Researcher: This site on Gp24, a tail assembly protein of Mycobacterium phage L5, mixes greasy helical surfaces with many charged side chains. A binder has to cover the former while accommodating the latter.

The target sequence is: MTNVFTIDAFREEVKKKYAPVLIGLSDDVTVELKPLLKLGQKAREAVVEVFKEFADIPDLEEDDDDELVDEYSLQVCDIIAKAFRLIATKPKKLIAALDEEPDPRIRAELYAAVLNTWKRETQLGEAAPSPS

The starting minibinder, 73 residues long, is: SNEAAEFLMWMVDFLYFYIEQLVVAMVEIEEAEEEDEGEDEEEREAKIEEYLALIAKLKAKIERLEAKIEALQ

The predicted pose of the binder on its target:
């Protein structure tokens, strides 16, 4: 009984791997982020190329002042915004909502939280099930 | 200083994820070579070499960031 697989079960499995990540901006506005599996090969390559810019962000030093940390934070926002333009259905609305936060470090945390949610949901299809 | 450590930890976590995506991208390039028989073989090989160099650079960056996180604790 539990060993019988149905086409409906396979369909639901596939739908989870391709399901968009939903980000609510307000009561009436939702932005979708395409999971990696829904991106075609060329779109995935474009995302990979955007993330290359993280390698060029200078390392933070222990004695860096707040202004320099703010500059690094804004660079992180810029890179993630480029990724959102490739993966989001309404990237301008998403970016505008995130940019309402005036503090560069909090803004970067918001950008990172959205991207981490997308990352986590994308990885769910890759994780091997663990019996427990 | 706690905020700096959290930023660095986020960056390290994301860089590990990015390395995984580079590995996937290289596998997809190799699979396309088997199918495509196309004129772009040299470009594919150059891209793989680029990604391997990038992975090495990212691993070195991760090591530096992990050392800074340790110093901030």
């Amino acid at each position: 009984m539990t060993n019988v697989f149905t086409i409906d079960a396979f369909r639901e499995e596939v739908k989870k791997k391709y399901a968009p990540v939903l980000i609510g901006l307000s009561d009436d506005v939702t932005v979708e982020l395409k999971p990696l599996l829904k991106l075609g090969q060329k779109a995935r390559e474009a995302v990979v190329e955007v993330f290359k810019e993280f390698a060029d962000i200078p390392d933070l030093e222990e004695d860096d002042d707040d202004e320099l940390v703010d500059e690094y934070s804004l660079q992180v926002c810029d890179i993630i915004a480029k990724a959102f333009r490739l993966i989001a259905t309404k990237p301008k609305k998403l970016i505008a909502a995130l940019d309402e936060e005036p503090d560069p470090r909090i803004r970067a945390e918001l950008y990172a939280a959205v991207l981490n949610t997308w990352k986590r949901e994308t990885q769910l299809g890759e994780a091997a099930p663990s019996p427990s | 200083s706690n905020e700096a450590a959290e930023f660095l930890m986020w960056m390290v976590d994301f860089l590990y994820f990015y390395i995984e995506q580079l590995v996937v991208a290289m596998v997809e390039i190799e699979e396309a070579e088997e199918e495509d028989e196309g004129e772009d073989e040299e470009e594919r090989e150059a891209k793989i070499e680029e990604y391997l160099a990038l992975i090495a650079k990212l691993k070195a960056k991760i090591e530096r960031l992990e050392a800074k996180i340790e110093a901030l604790q």

Modeller: All the structures and outcomes I describe are computed, not measured. Each trial edits the incumbent, the best binder so far, and is compared with it.

Researcher: Take glutamine in place of Glu3 and valine in place of Trp10, both in the binder's first helix. Glu3 has no steady partner, while Trp10 rests against target Phe54, Ile80, Ala112 and Asn116. Could this cost the binder some grip?

Modeller: Yes, the predicted grip loosens greatly, and no reliable pose emerges. Valine probably cannot fill the space the large ring leaves, though neither edit is isolated.

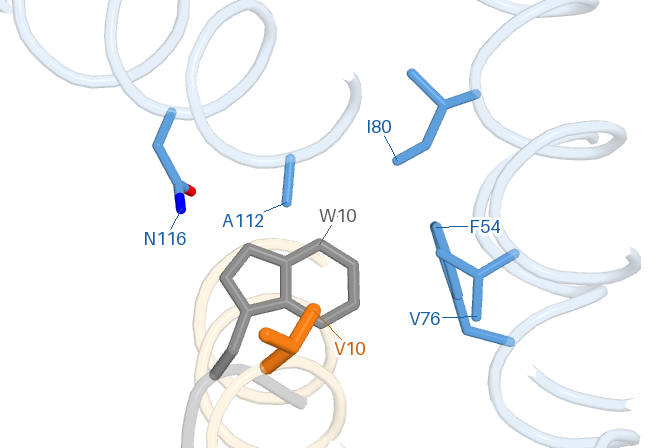
Valine in place of Trp10 near target Phe54, Ile80 and Ala112, with the old side chain gray, the new orange and target residues blue. The close-ups each come from a single predicted structure, whose polar contacts are dashed; the discussion ignores those that don't recur across predictions.

Researcher: Binder Glu28 forms a salt bridge with target Arg44. Would ordering aspartate in place of Glu28 give me a better binder?

Modeller: No, an equivalent one is predicted. The shorter acid loses the bridge and only grazes target Gln41. Binder Gln21 gains a hydrogen bond to target Arg44, which may compensate.

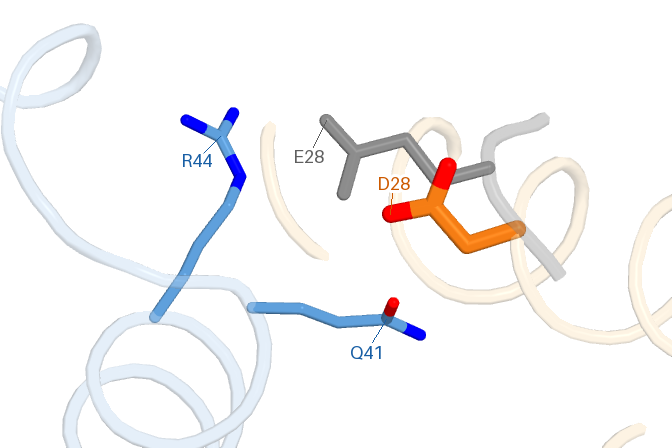
Aspartate in place of Glu28, with target Gln41 and Arg44.

Researcher: Binder Asp13 pairs with target Lys119. How would you describe the impact of tyrosine in place of Asp13?

Modeller: Strongly negative, by prediction. The binder cannot be placed with confidence, perhaps because a bulky neutral ring replaces a matching charge.

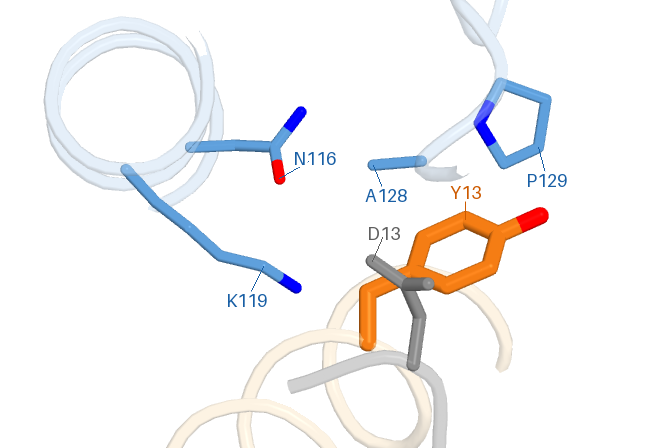
Tyrosine in place of Asp13, with target Asn116 and Lys119.

Researcher: Binder Ala4 has no lasting contact. Does isoleucine in place of Ala4 undermine what the incumbent does well?

Modeller: No, it builds on it, with better predicted binding, and is carried forward. Isoleucine reaches target Leu60, in a loop. The added hydrophobic contact seems to outweigh the loss of binder Lys68's hydrogen bond to that residue's backbone.

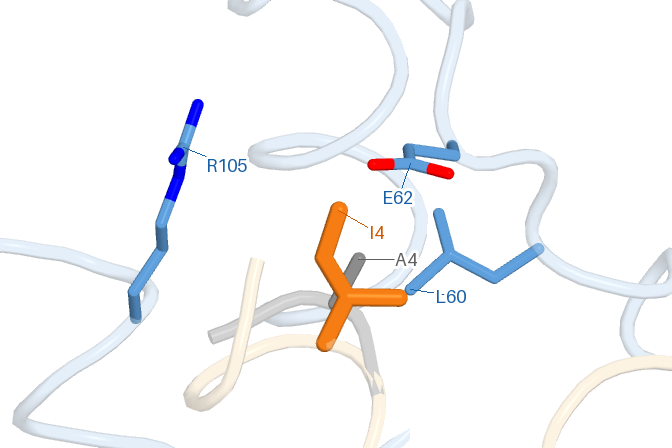
Isoleucine in place of Ala4, with target Leu60 and Glu62.

Researcher: Consider glutamate in place of Phe17 and lysine in place of Arg64. Phe17 lies against target Trp118, Lys119 and Gln123; Arg64, in the second helix, pairs with target Asp59. Is the result stronger or weaker?

Modeller: Far weaker in the prediction, with no trustworthy pose. Putting a charge where a ring packed is the likelier cause, since the other edit preserves its charge.

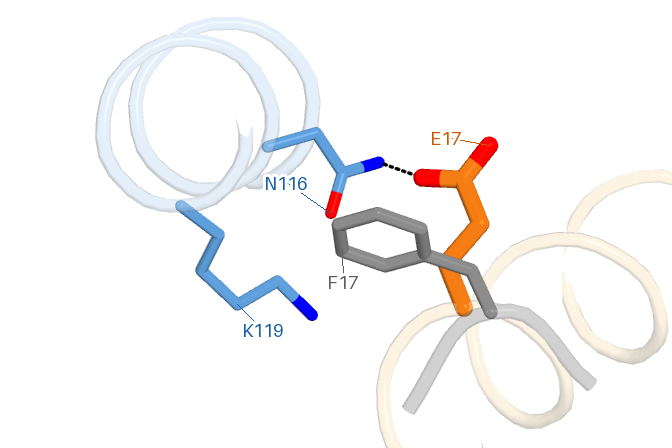
Glutamate in place of Phe17 near target Asn116 and Lys119, with the old binder overlaid on the new pose.

Researcher: What about tyrosine in place of Lys47, leucine in place of Lys61 and tyrosine in place of Arg64? Lys47 pairs with target Glu49 and the others with target Asp59, while Lys61 also hydrogen-bonds to the backbone of target Ile57. Could this cost some grip?

Modeller: Yes, the modelled grip loosens sharply, leaving the pose uncertain. Removing positive charges opposite an acidic surface plausibly explains it, but no single edit can be blamed.

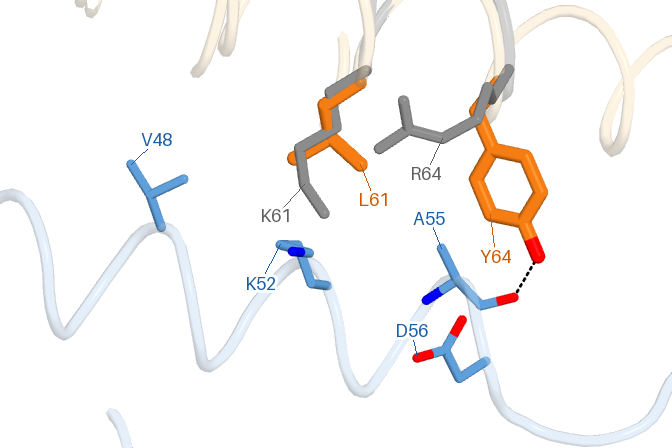
Leucine in place of Lys61 and tyrosine in place of Arg64 near target Lys52, Ala55 and Asp56, with the old binder overlaid on the new pose.

Researcher: Binder Tyr18 nestles against target Val48, Phe51 and Lys52, hydrogen-bonding to the backbones of Val48 and Lys52. Would isoleucine in place of Tyr18 give me a better binder?

Modeller: No, a much worse one is expected. Isoleucine touches target Phe51 and Phe54, but the ring's reach and the hydroxyl's bonds are probably missed.

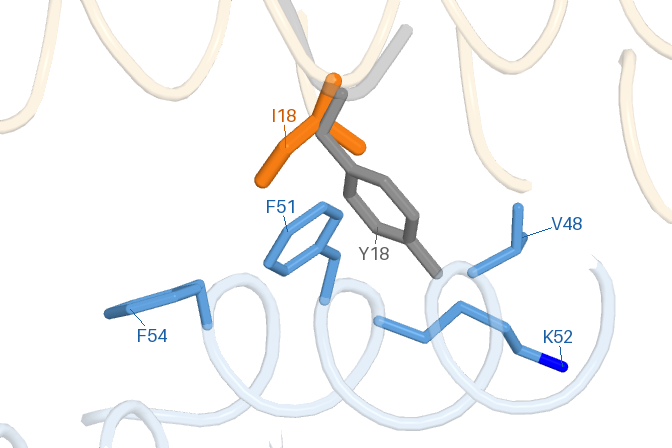
Isoleucine in place of Tyr18, with target Val48, Phe51, Lys52 and Phe54.

Researcher: What is the impact of methionine in place of Phe17, the ring against target Trp118, Lys119 and Gln123?

Modeller: Very negative, as computed. Methionine keeps only target Lys119, and binder Phe7 and Trp10 lose some packing too. A flexible chain seems a poor substitute for a flat ring here.

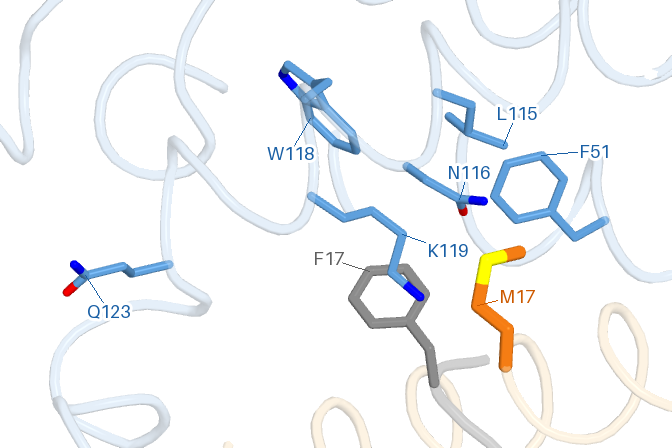
Methionine in place of Phe17, with target Trp118, Lys119 and Gln123.

Researcher: Binder Asp36 sits in a loop without a steady target partner. Does glycine in place of Asp36 undermine the incumbent?

Modeller: No, predicted binding keeps pace. Glycine finds no partner either, so distance from the target probably explains the tolerance.

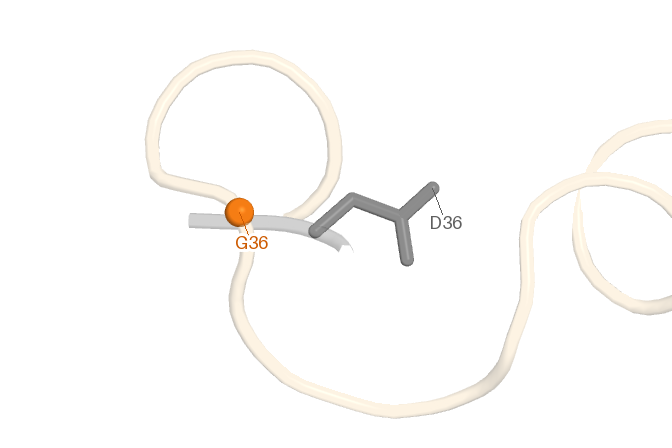
Glycine in place of Asp36, with the old binder overlaid on the new pose and no target residue near enough to draw.

Researcher: Suppose we put glycine in place of Glu3, aspartate in place of Leu54 and histidine in place of Lys61. On the target, the old residues respectively brush Arg105, lean on Lys52, and hold Ile57 and Asp59. Stronger or weaker?

Modeller: Much weaker, by prediction. Glycine makes no steady contact and aspartate scarcely reaches target Lys52. Histidine meets target Ala55 and hydrogen-bonds to Asp59, but lacks the salt bridge and backbone bond. The second helix's losses may add up.

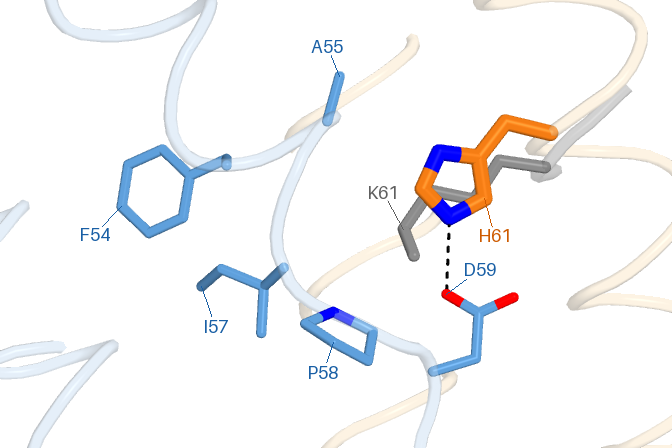
Histidine in place of Lys61, with target Ala55, Ile57 and Asp59.

Researcher: Now combine tyrosine in place of Asp13, the partner of target Lys119, with glutamine in place of Phe14, which sits among target Phe51, Phe54 and Leu115. Could that cost grip?

Modeller: Yes, the predicted grip loosens, and the pose shifts. Tyrosine has no steady partner, while glutamine touches target Phe54 and hydrogen-bonds to Asn116. That bond apparently cannot repay the lost packing and salt bridge.

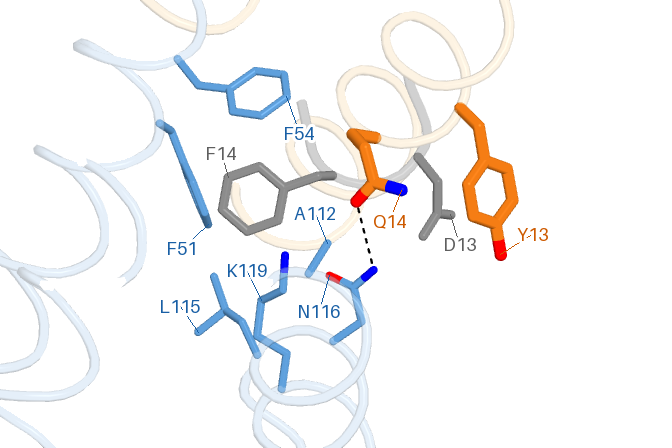
Glutamine in place of Phe14 and tyrosine in place of Asp13, with target Phe51, Phe54, Asn116 and Lys119.

Researcher: Take tryptophan in place of Phe17, beside target Trp118 and Lys119, and leucine in place of Tyr18, which bonds to the target's backbone. Would ordering that give me a better binder?

Modeller: No, an equivalent one, as modelled. Tryptophan contacts target Phe51, Trp118 and Lys119, while leucine keeps only Phe51. The larger ring may offset the lost bonds, or leucine may fit better than isoleucine.

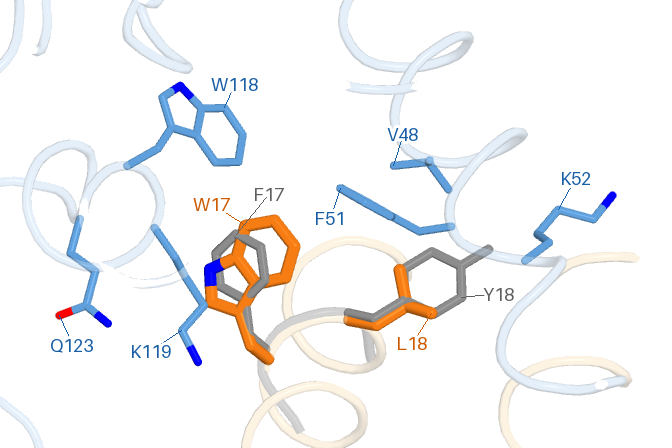
Tryptophan in place of Phe17 and leucine in place of Tyr18, with target Phe51, Trp118 and Lys119.

Researcher: How would you describe the impact of arginine in place of Glu3, which just skims target Arg105?

Modeller: Negligible, the prediction suggests. Arginine bridges to target Asp103 and gains packing and a backbone hydrogen bond with target Arg105, but repulsion between the arginines may cancel the benefit.

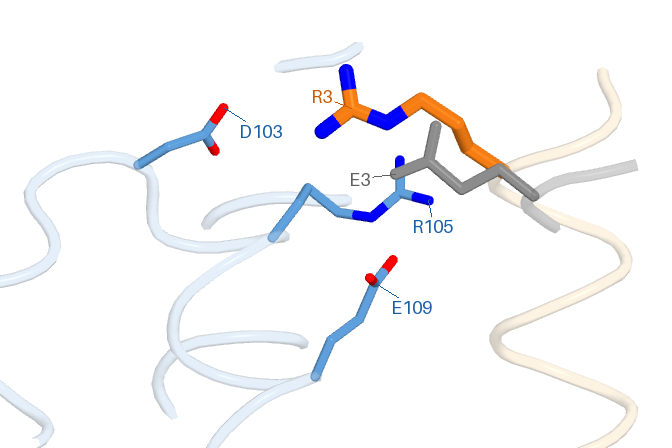
Arginine in place of Glu3, with target Asp103, Arg105 and Glu109.

Researcher: Consider tryptophan in place of Phe17, isoleucine in place of Leu22 and valine in place of Ala25. Phe17 meets target Trp118, Lys119 and Gln123, Leu22 grazes target Val48, and Ala25 has no steady contact. Does this undermine the incumbent?

Modeller: No, it builds on it: predicted binding improves, and all three are carried forward. Tryptophan again adds target Phe51, isoleucine still grazes Val48, and valine reaches target Glu45. Broader packing is the likely reason, though the credit cannot be divided.

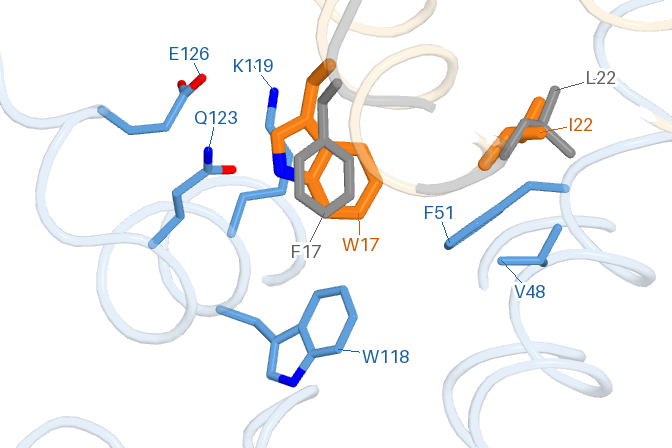
Tryptophan in place of Phe17 and isoleucine in place of Leu22, with target Val48, Phe51 and Trp118.

Researcher: Binder Tyr51 touches target Val48 and hydrogen-bonds to Glu49; binder Lys61 engages target Ala55, Ile57 and Asp59. With methionine in place of Tyr51 and glutamate in place of Lys61, is the binder stronger or weaker?

Modeller: Far weaker, as computed, with no dependable pose. An acid facing target Asp59 probably repels it, and losing the tyrosine may contribute.

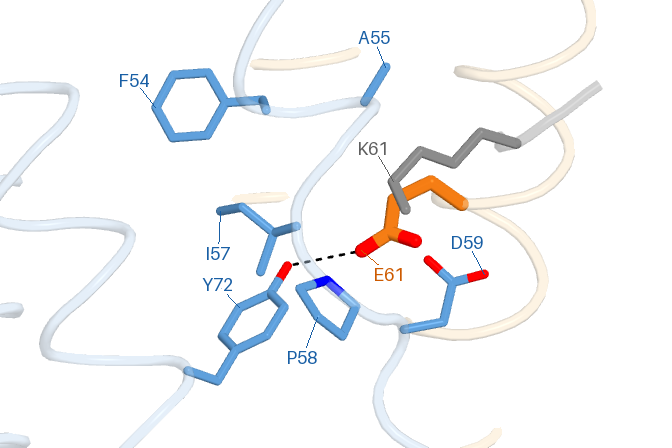
Glutamate in place of Lys61, with target Ala55, Ile57 and Asp59.

Researcher: Binder Glu50 pairs with target Lys52 but lies near the like-charged Glu49, which binder Tyr51 bonds to. Could tyrosine in place of Glu50 and histidine in place of Tyr51 cost grip?

Modeller: No, the predicted grip stays as before. Histidine loses contact, but the new tyrosine hydrogen-bonds to target Glu49 and Lys52, seemingly an even trade.

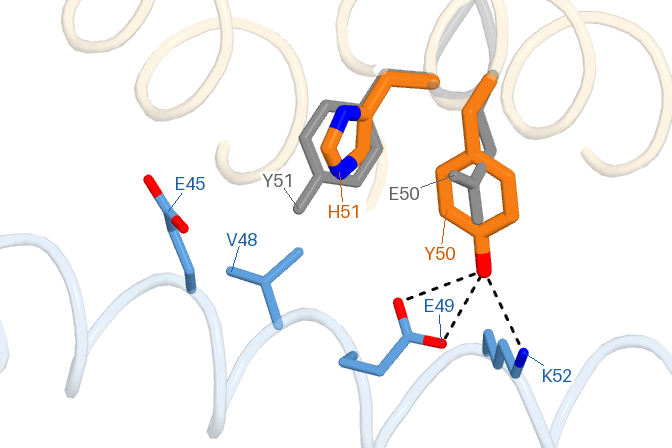
Tyrosine in place of Glu50 and histidine in place of Tyr51, with target Val48, Glu49 and Lys52.

Researcher: Binder Glu6 sits near target Glu109, and binder Leu72 rests on target Glu62. Would lysine in place of Glu6 and methionine in place of Leu72 give me a better binder?

Modeller: Yes, a slightly better one is predicted, and both edits stay. Lysine turns a repulsion into a salt bridge, the likelier source of the gain, while methionine keeps the old contact. Binder Glu3, however, loses a bridge to target Arg105.

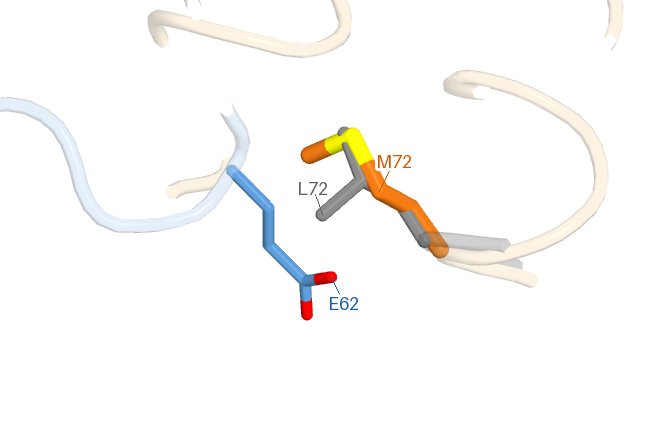
Methionine in place of Leu72, with target Glu62.

Researcher: Binder Leu8 hardly reaches target Leu60, and binder Glu35 has no steady partner. What is the impact of asparagine in place of each?

Modeller: Negligible, as modelled. Both positions stay peripheral, which probably explains it, although contacts elsewhere reshuffle.

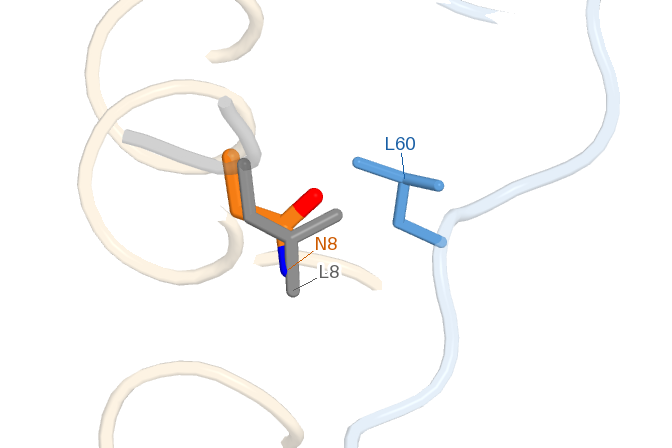
Asparagine in place of Leu8, with target Leu60.

Researcher: Take arginine in place of Ile29, arginine in place of Tyr51 and asparagine in place of Met72. Ile29 touches target Glu45, Tyr51 target Val48 and Glu49, and Met72 target Glu62. Does this undermine the incumbent?

Modeller: Yes, predicted binding is worse. All three new side chains only brush the target. The arginines form no salt bridges despite nearby acids, so packing seems lost for little return.

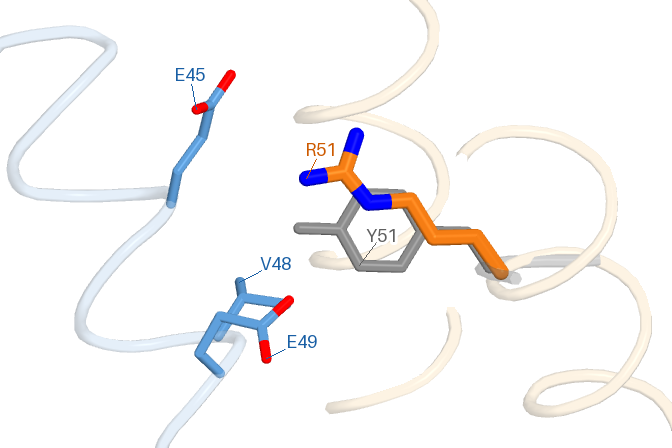
Arginine in place of Tyr51, with target Glu45, Val48 and Glu49.

Researcher: Which design comes out best overall?

Modeller: The one carrying Ile4, Lys6, Trp17, Ile22, Val25 and Met72. It is predicted to bind far better than the start, with a confidently modelled interface.

Its sequence is: SNEIAKFLMWMVDFLYWYIEQIVVVMVEIEEAEEEDEGEDEEEREAKIEEYLALIAKLKAKIERLEAKIEAMQ

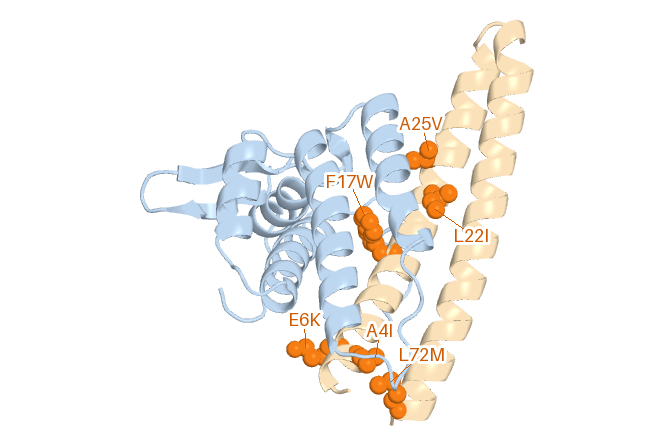
The whole final complex, with the target pale blue, the binder pale orange and side chains that differ from the start as orange spheres.

Researcher: What does this target want from a binder?

Modeller: The predictions favor an aromatic face on the first helix. Binder Phe7, Trp10 and Phe14 cover the hydrophobic surface around target Phe51, Phe54 and Val76. Position 17 suits phenylalanine or tryptophan against target Trp118 and Lys119, and binder Tyr18 adds hydrogen bonds to the target's backbone. Isoleucine at position 4 extends this face to target Leu60.

On the second helix, they favor positive charges: binder Lys61 and Arg64 facing target Asp59, and Lys68 facing target Glu61. Every replacement of Lys61 fares badly, though always alongside other edits.

They disfavor small or polar replacements for the central rings, methionine at 17 and isoleucine at 18. Tyrosine at 13 is also best avoided, even though Asp13's salt bridge is absent from the final interface. Peripheral binder positions such as 8, 35 and 36 tolerate the edits tried, but offer no predicted gain.